# A nanobody against the helical face of a PRD domain

A helical surface that mixes nonpolar and charged side chains poses a double problem: a binder must cover the former without burying the latter unpaired. The target here was such a surface, on a PRD domain-containing protein from Bacillaceae, and the binder was a 119-residue nanobody. All structures and shifts in binding were computed, and none was checked by experiment.

Target sequence: MKYENLLNQYKSLWQNRQLITDENTPEQVLKMTIQRELLDENAHPRVRKSLYEKFYQAIKRINESTLVAEDKEELISIHIFLMEQLRK

Starting nanobody: QVQLVESGGGLVQPGGSLRLSCAASGSSLSDLNVGWYRQAPGEQRESVASMEHHGRTRYADSVKGRFTISRDNAKNTVALQMNSLKPEDTAVYYCHAFAVINRRGSLYWGQGTQVTVSS

A model of the two together, with the target as the first chain:
Amino acid sequence: MKYENLLNQYKSLWQNRQLITDENTPEQVLKMTIQRELLDENAHPRVRKSLYEKFYQAIKRINESTLVAEDKEELISIHIFLMEQLRK
Amino acid sequence: QVQLVESGGGLVQPGGSLRLSCAASGSSLSDLNVGWYRQAPGEQRESVASMEHHGRTRYADSVKGRFTISRDNAKNTVALQMNSLKPEDTAVYYCHAFAVINRRGSLYWGQGTQVTVSS
Repeated sequence: MKYENLLNQYKSLWQNRQLITDENTPEQVLKMTIQRELLDENAHPRVRKSLYEKFYQAIKRINESTLVAEDKEELISIHIFLMEQLRK
Repeated sequence: QVQLVESGGGLVQPGGSLRLSCAASGSSLSDLNVGWYRQAPGEQRESVASMEHHGRTRYADSVKGRFTISRDNAKNTVALQMNSLKPEDTAVYYCHAFAVINRRGSLYWGQGTQVTVSS
């Protein structure tokens, strides 16, 4: 139950990304922002990368970061869940 | 669309127990991350307990050992067993779920159920 901290750690790795600020909780902000990144929604539709490419890039960035192991695990778990839902 | 309806709130004395239930329609809870938030008057909504679709659970430090989240996939419900209740547990409790429909993820909320712990 540390979504505020987890959101701060996410922001440290995705600097210059605009958060989805219309949501009221850190959990909502974090999950919606990750979803936007995985779908590459900030890019023009013609040049969007695939869900799988974005997922690989995200997992690699988290794994290679200096975050503590618990925070890496939590962020990766959220990405896996979202990947599973979005690939359906 | 996912609809969530909470029940089981009420007035209870300190040290007592309540069991909240959340019934879902529009999606199977077995595929979702689900959980409970609460909001006391004048406070921001805070996470209390959550369960990932694979069954991993998490709890706020303030409720660990006293609250238990569980899911009944056959009934499409999620429950929060609240034991050893304290006055500071007084709040409106909200069921929530994150669901992806047509490749769009959304967080869904119930209407809330009031829990009051008072002597």

Residues are numbered sequentially along each chain, not by an antibody scheme. Each step altered the incumbent, the best design up to that point.

## The CDR2 and CDR3 loops

The first step, H54R+R103F, changed one residue each in CDR2 and CDR3. The starting design had no reliable pose, so neither had assignable contacts. In predicted binding, the advantage went to the incumbent. The variant could not be placed with confidence either, leaving the loss unexplained.

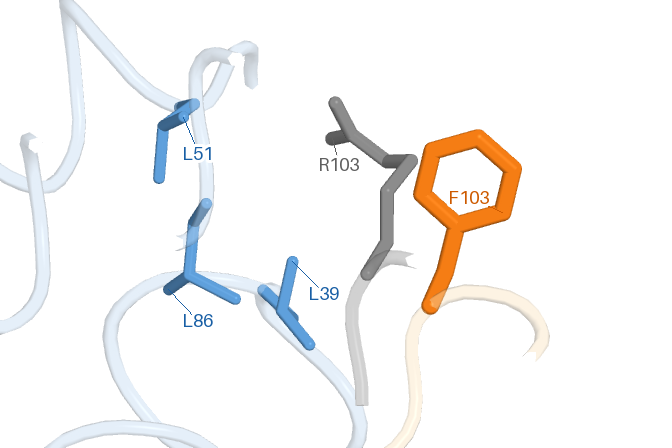
R103F near target Leu39, Leu51 and Leu86, with the old side chain in gray, the new one in orange and target residues in blue. Only one of the repeated predictions is pictured each time, with dashes for its possible hydrogen bonds; the text goes by what most predictions agree on, which may be fewer bonds.

R58T+F98W+S106T altered three more residues with no known partners. The set was predicted to destabilize the complex. The pose remained uncertain, and no single substitution could be blamed.

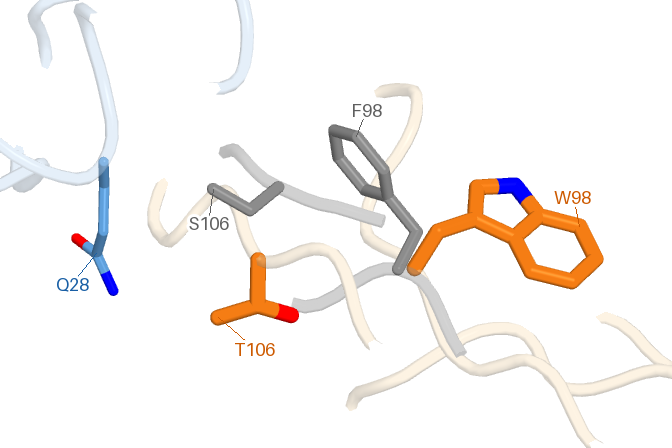
F98W+S106T near target Gln28, with the old binder laid onto the new pose.

S50G+R58Y replaced two CDR2 residues, again without established contacts. Predicted binding moved upward, and the variant became the incumbent. A defined pose emerged, with Tyr58 against the target's Lys2 and Tyr3, while Gly50 made no lasting contact. A ring plausibly suited this lysine and tyrosine better than a positive arginine did, although the glycine may also have contributed.

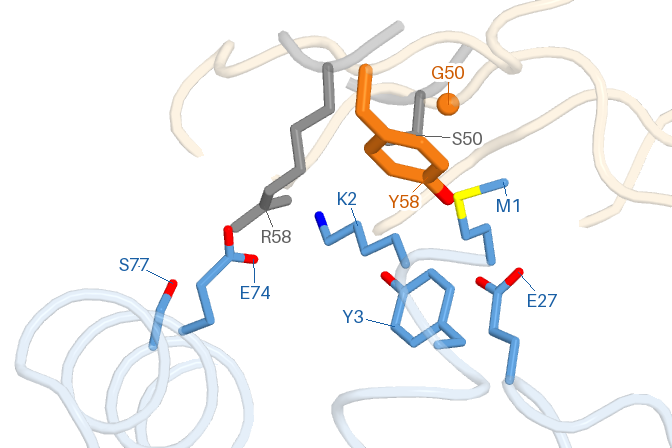
S50G+R58Y with target residues including Lys2, Tyr3 and Glu27.

## CDR3 and the target's helices

F98V shortened a CDR3 side chain that lay against the target's Lys31, Phe81 and Leu82. Predicted binding suffered badly, and the model no longer settled on a pose. Valine was probably too small to span those residues.

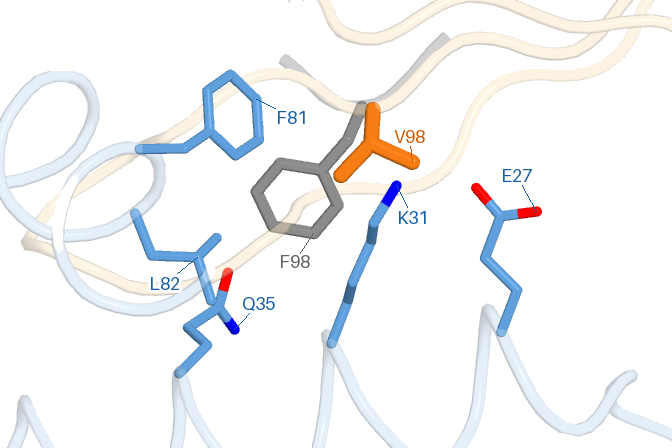
F98V, laid onto the earlier pose, with target Lys31, Phe81 and Leu82.

In R56H+V100F+L107M, the outgoing Arg56 had formed a salt bridge with target Glu73, Val100 had touched target Gln85, and Leu107 had touched target Gln28. The mutant was expected to bind far more avidly than the incumbent and replaced it. Phe100 covered the target's Phe81, Leu82, Gln85 and Leu86, Met107 reached its Glu27 as well as Gln28, and His56 had no stable partner.

Elsewhere, binder Glu52 gained a hydrogen bond to target Tyr3, and binder Arg104 a salt bridge to target Glu41. The binder's Asp31, Asn33 and His54 lost polar links to the target's Lys88, Lys31 and Ser77, respectively. Greater nonpolar burial probably outweighed these losses, though the three substitutions shared the credit.

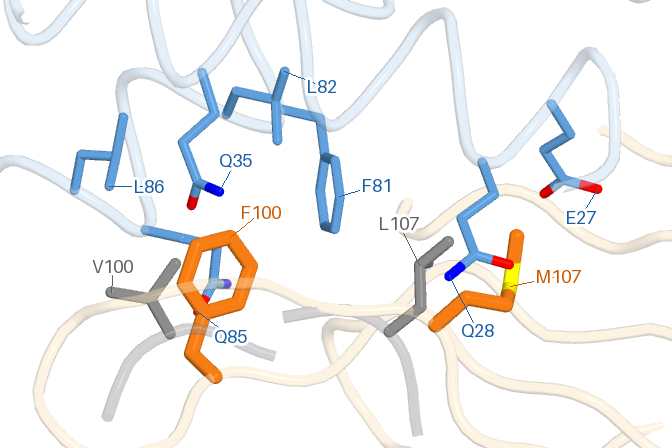
V100F+L107M with target Glu27, Gln28, Phe81, Leu82, Gln85 and Leu86.

R104Y+G105D+S106E changed the arginine paired with target Glu41, a glycine whose backbone hydrogen-bonded to target Gln35, and a serine with no regular contact. Incorporating them was predicted to reduce affinity sharply. No dependable pose remained. Losing the salt bridge, restricting the glycine's backbone and adding two negative charges near an acidic partner were all possible causes.

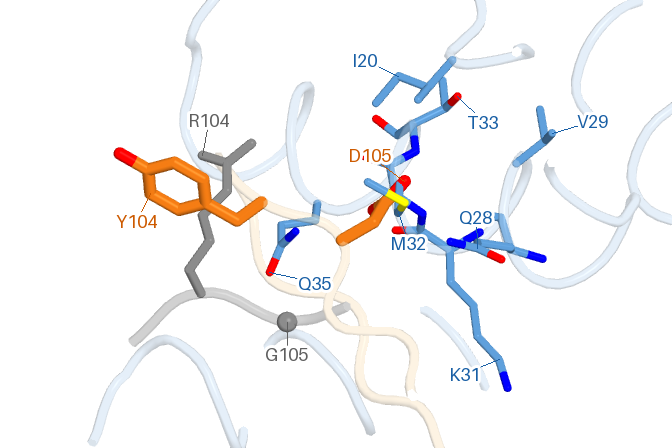
R104Y+G105D, laid onto the earlier pose, with target residues including Lys31, Met32 and Gln35.

## The surface around target Phe81

H53Y enlarged a CDR2 ring that rested on target Phe81. Against the incumbent, the predicted advantage lay with the variant, which was carried forward. Tyr53 reached the target's Ile80 and Glu84 as well as Phe81, suggesting that the larger ring covered more of the helix. Binder Leu32 also met target Gln85, and binder Asn33 regained its hydrogen bond to target Lys31, although binder Glu52 drew close to the like-charged target Glu27.

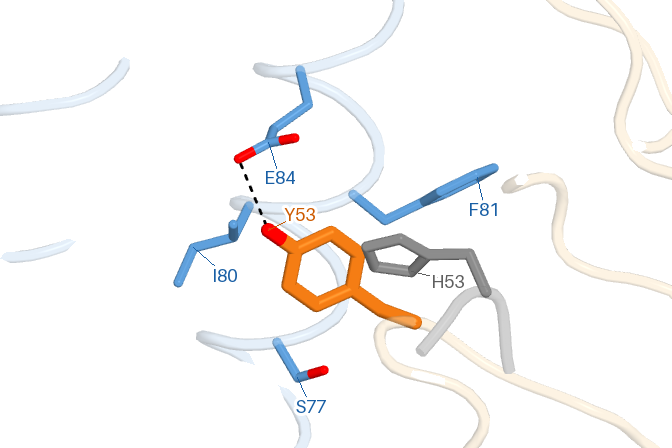
H53Y with target Ser77, Ile80, Phe81 and Glu84.

Y53T+F98L replaced that tyrosine together with Phe98, which by then touched the target's Lys31, Met32, Phe81 and Leu82. The pair was computed to destabilize the complex severely, and the pose became uncertain. Two rings had been removed from around target Phe81, and either loss might have sufficed.

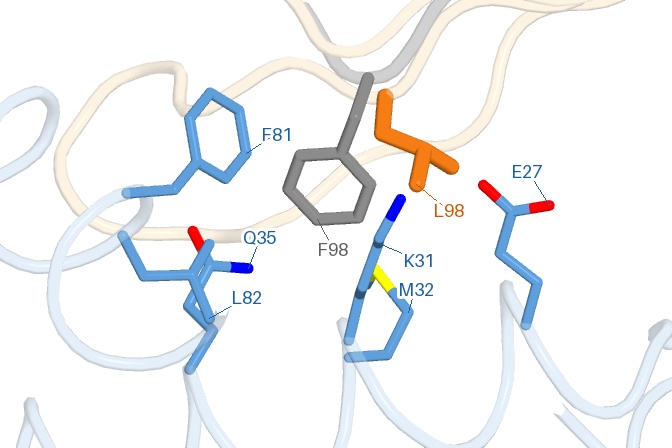
F98L, laid onto the earlier pose, with target Lys31, Met32, Phe81 and Leu82.

L32Y put a ring in CDR1 where leucine had contacted the target's Phe81 and Gln85. Predicted binding moved steeply downward, with no convincing pose. The space that held leucine may have been too tight for tyrosine.

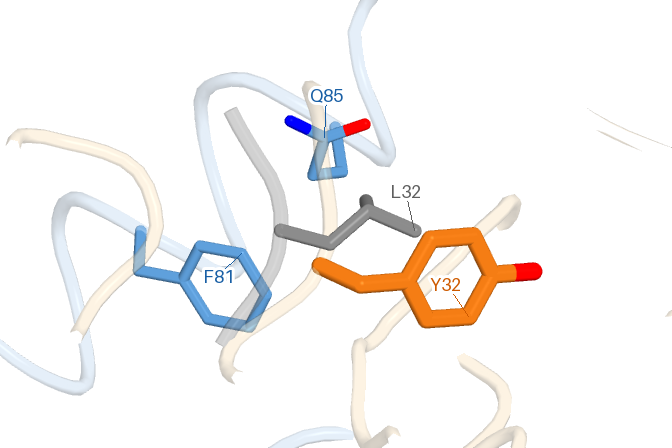
L32Y, laid onto the earlier pose, with target Phe81 and Gln85.

L32I+Y53F rebranched the same leucine and removed the hydroxyl from Tyr53, the partner of target Ile80, Phe81 and Glu84. Binding suffered in the prediction. Ile32 kept only target Phe81, and Phe53 lost target Glu84. The hydrogen bonds from binder Asn33 and Glu52 also disappeared. These losses apparently outweighed a renewed contact between binder Phe100 and target Leu82 and the relief of the charge clash at Glu52.

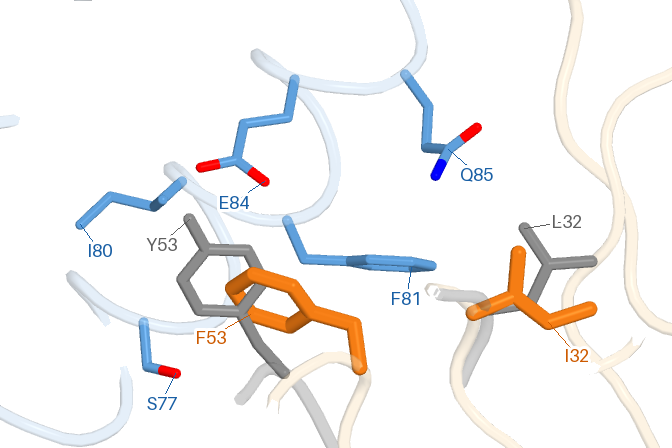
L32I+Y53F with target Ile80, Phe81, Glu84 and Gln85.

F98Y added a hydroxyl to the ring lying among the target's Lys31, Met32, Phe81 and Leu82. The mutant was expected to bind far less avidly than the incumbent, and it could not be placed reliably. The site probably offered the hydroxyl neither room nor a partner to repay its loss of water.

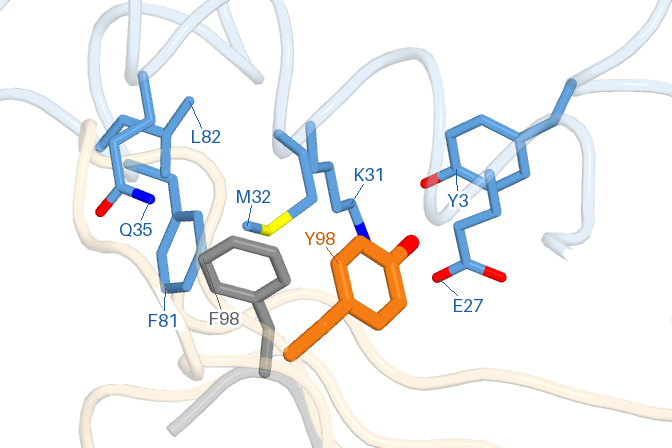
F98Y, laid onto the earlier pose, with target Lys31, Met32, Phe81 and Leu82.

Y53N exchanged the ring on target Ile80, Phe81 and Glu84 for a small amide. Incorporating it was predicted to cut affinity greatly, and the pose lost definition. Histidine, tyrosine and phenylalanine had all supported a pose here, which suggested that the ring itself mattered.

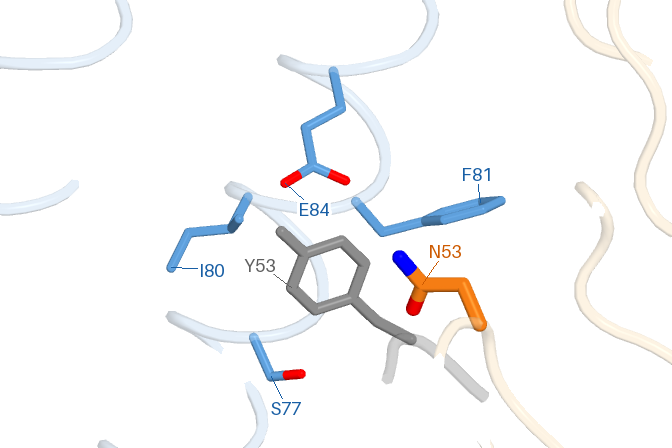
Y53N with target Ser77, Ile80, Phe81 and Glu84.

F100N introduced the same amide where phenylalanine had covered the target's Phe81, Gln85 and Leu86. The predicted advantage went to the incumbent by a wide margin. No trustworthy pose was found, whereas valine had supported one, so polarity probably cost something beyond the loss of size.

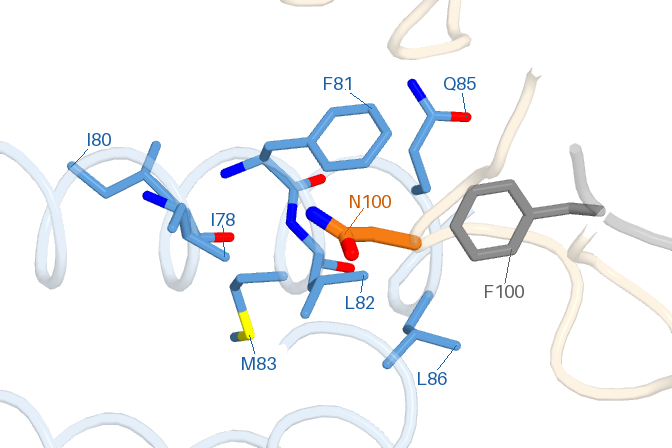
F100N, laid onto the earlier pose, with target Phe81, Leu82, Gln85 and Leu86.

## Target Lys31 and its surroundings

D31N+N33E moved a negative charge along CDR1. Binder Asp31 had made a backbone hydrogen bond to target Gln85, while Asn33 had lain against target Lys31 and Phe81 and hydrogen-bonded to the lysine. The pair was predicted to stabilize the complex and entered the incumbent.

Glu33 kept that packing and formed a salt bridge with target Lys31, whereas Asn31 only grazed the target's Phe81 and Gln85. Binder His54 regained target Ser77, and Phe100 regained target Leu82. Binder Leu32 lost target Gln85, and Glu52 lost both its hydrogen bond and its charge clash. The new ion pair was a likely source of the gain, but it was not tested alone.

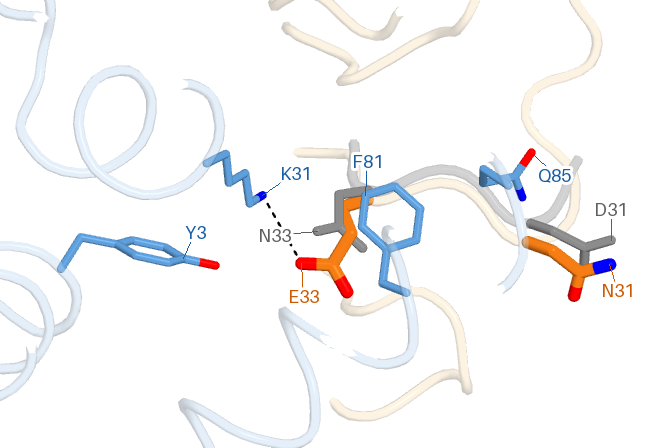
D31N+N33E with target Tyr3, Lys31, Phe81 and Gln85.

F98Q placed a flexible polar chain where the ring had met the target's Lys31, Met32, Phe81 and Leu82. Predicted binding fell steeply, and the pose was no longer credible. Together with the valine and tyrosine results, this implied a site selective for both size and nonpolar character.

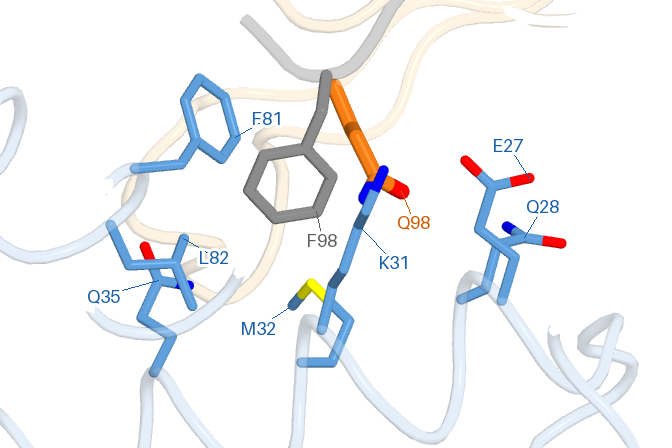
F98Q, laid onto the earlier pose, with target Lys31, Met32, Phe81 and Leu82.

Y53H+Y58R+M107F restored two starting residues and enlarged a third side chain. Tyr53 had been touching the target's Ile80 and Phe81, Tyr58 its Lys2 and Tyr3, and Met107 its Glu27 and Gln28. Modelled binding suffered. Phe107 added the target's Lys31 and Met32, but His53 lost target Ile80 and Arg58 lost target Lys2.

The binder's Leu32, Glu33 and His54 also gave up contacts, and Glu33 approached the like-charged target Glu27. The two reversions could have accounted for the decline, so the worth of Phe107 remained open.

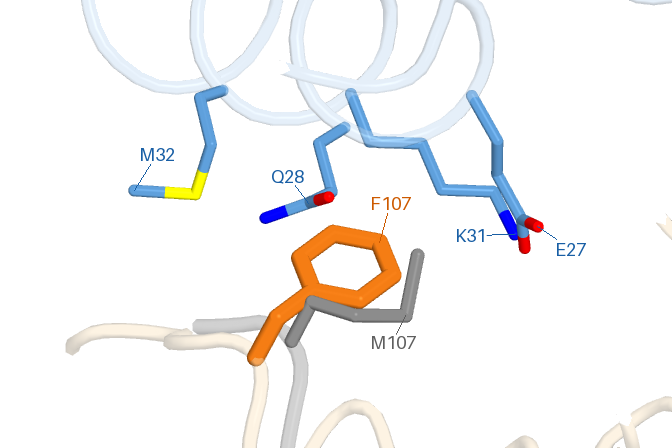
M107F with target Glu27, Gln28, Lys31 and Met32.

## The interface as a whole

The best design carried D31N+N33E+S50G+H53Y+R56H+R58Y+V100F+L107M. It had a confidently modelled interface and was predicted to bind far better than the starting nanobody.

Final nanobody: QVQLVESGGGLVQPGGSLRLSCAASGSSLSNLEVGWYRQAPGEQRESVAGMEYHGHTYYADSVKGRFTISRDNAKNTVALQMNSLKPEDTAVYYCHAFAFINRRGSMYWGQGTQVTVSS

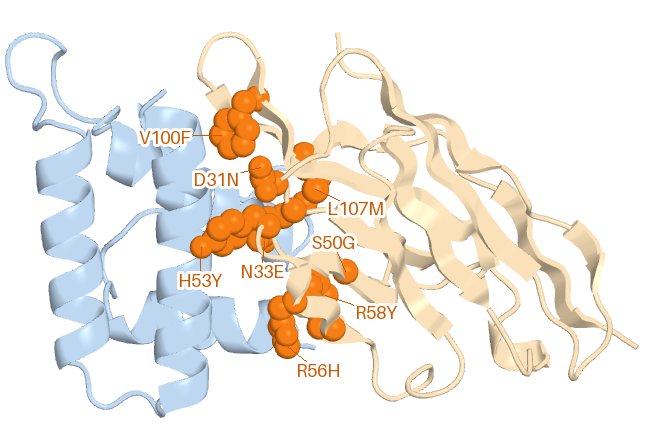
The final complex, with the target in pale blue, the binder in pale orange and side chains that differ from the start as orange spheres.

The predictions favored a nonpolar cluster around target Phe81, built from the binder's Leu32, Tyr53, Phe98 and Phe100. Position 98 did best with phenylalanine, and every alternative tried appeared in a losing design. Position 100 favored a large nonpolar ring, position 53 an aromatic ring, preferably tyrosine, and position 32 leucine.

Around that core, the favored design paired charges: binder Glu33 with target Lys31, Glu52 with target Lys2, and Arg104 with target Glu41. Binder Tyr58 covered the target's Lys2 and Tyr3, while His54 and the Gly105 backbone hydrogen-bonded to its Ser77 and Gln35. Met107 and the framework residues Tyr37 and Trp109 together covered the target's Thr25, Glu27 and Gln28.

The models argued against shrinking the core rings, adding polarity at binder positions 98 or 100, placing tyrosine at 32, or making the stretch from 104 to 106 acidic.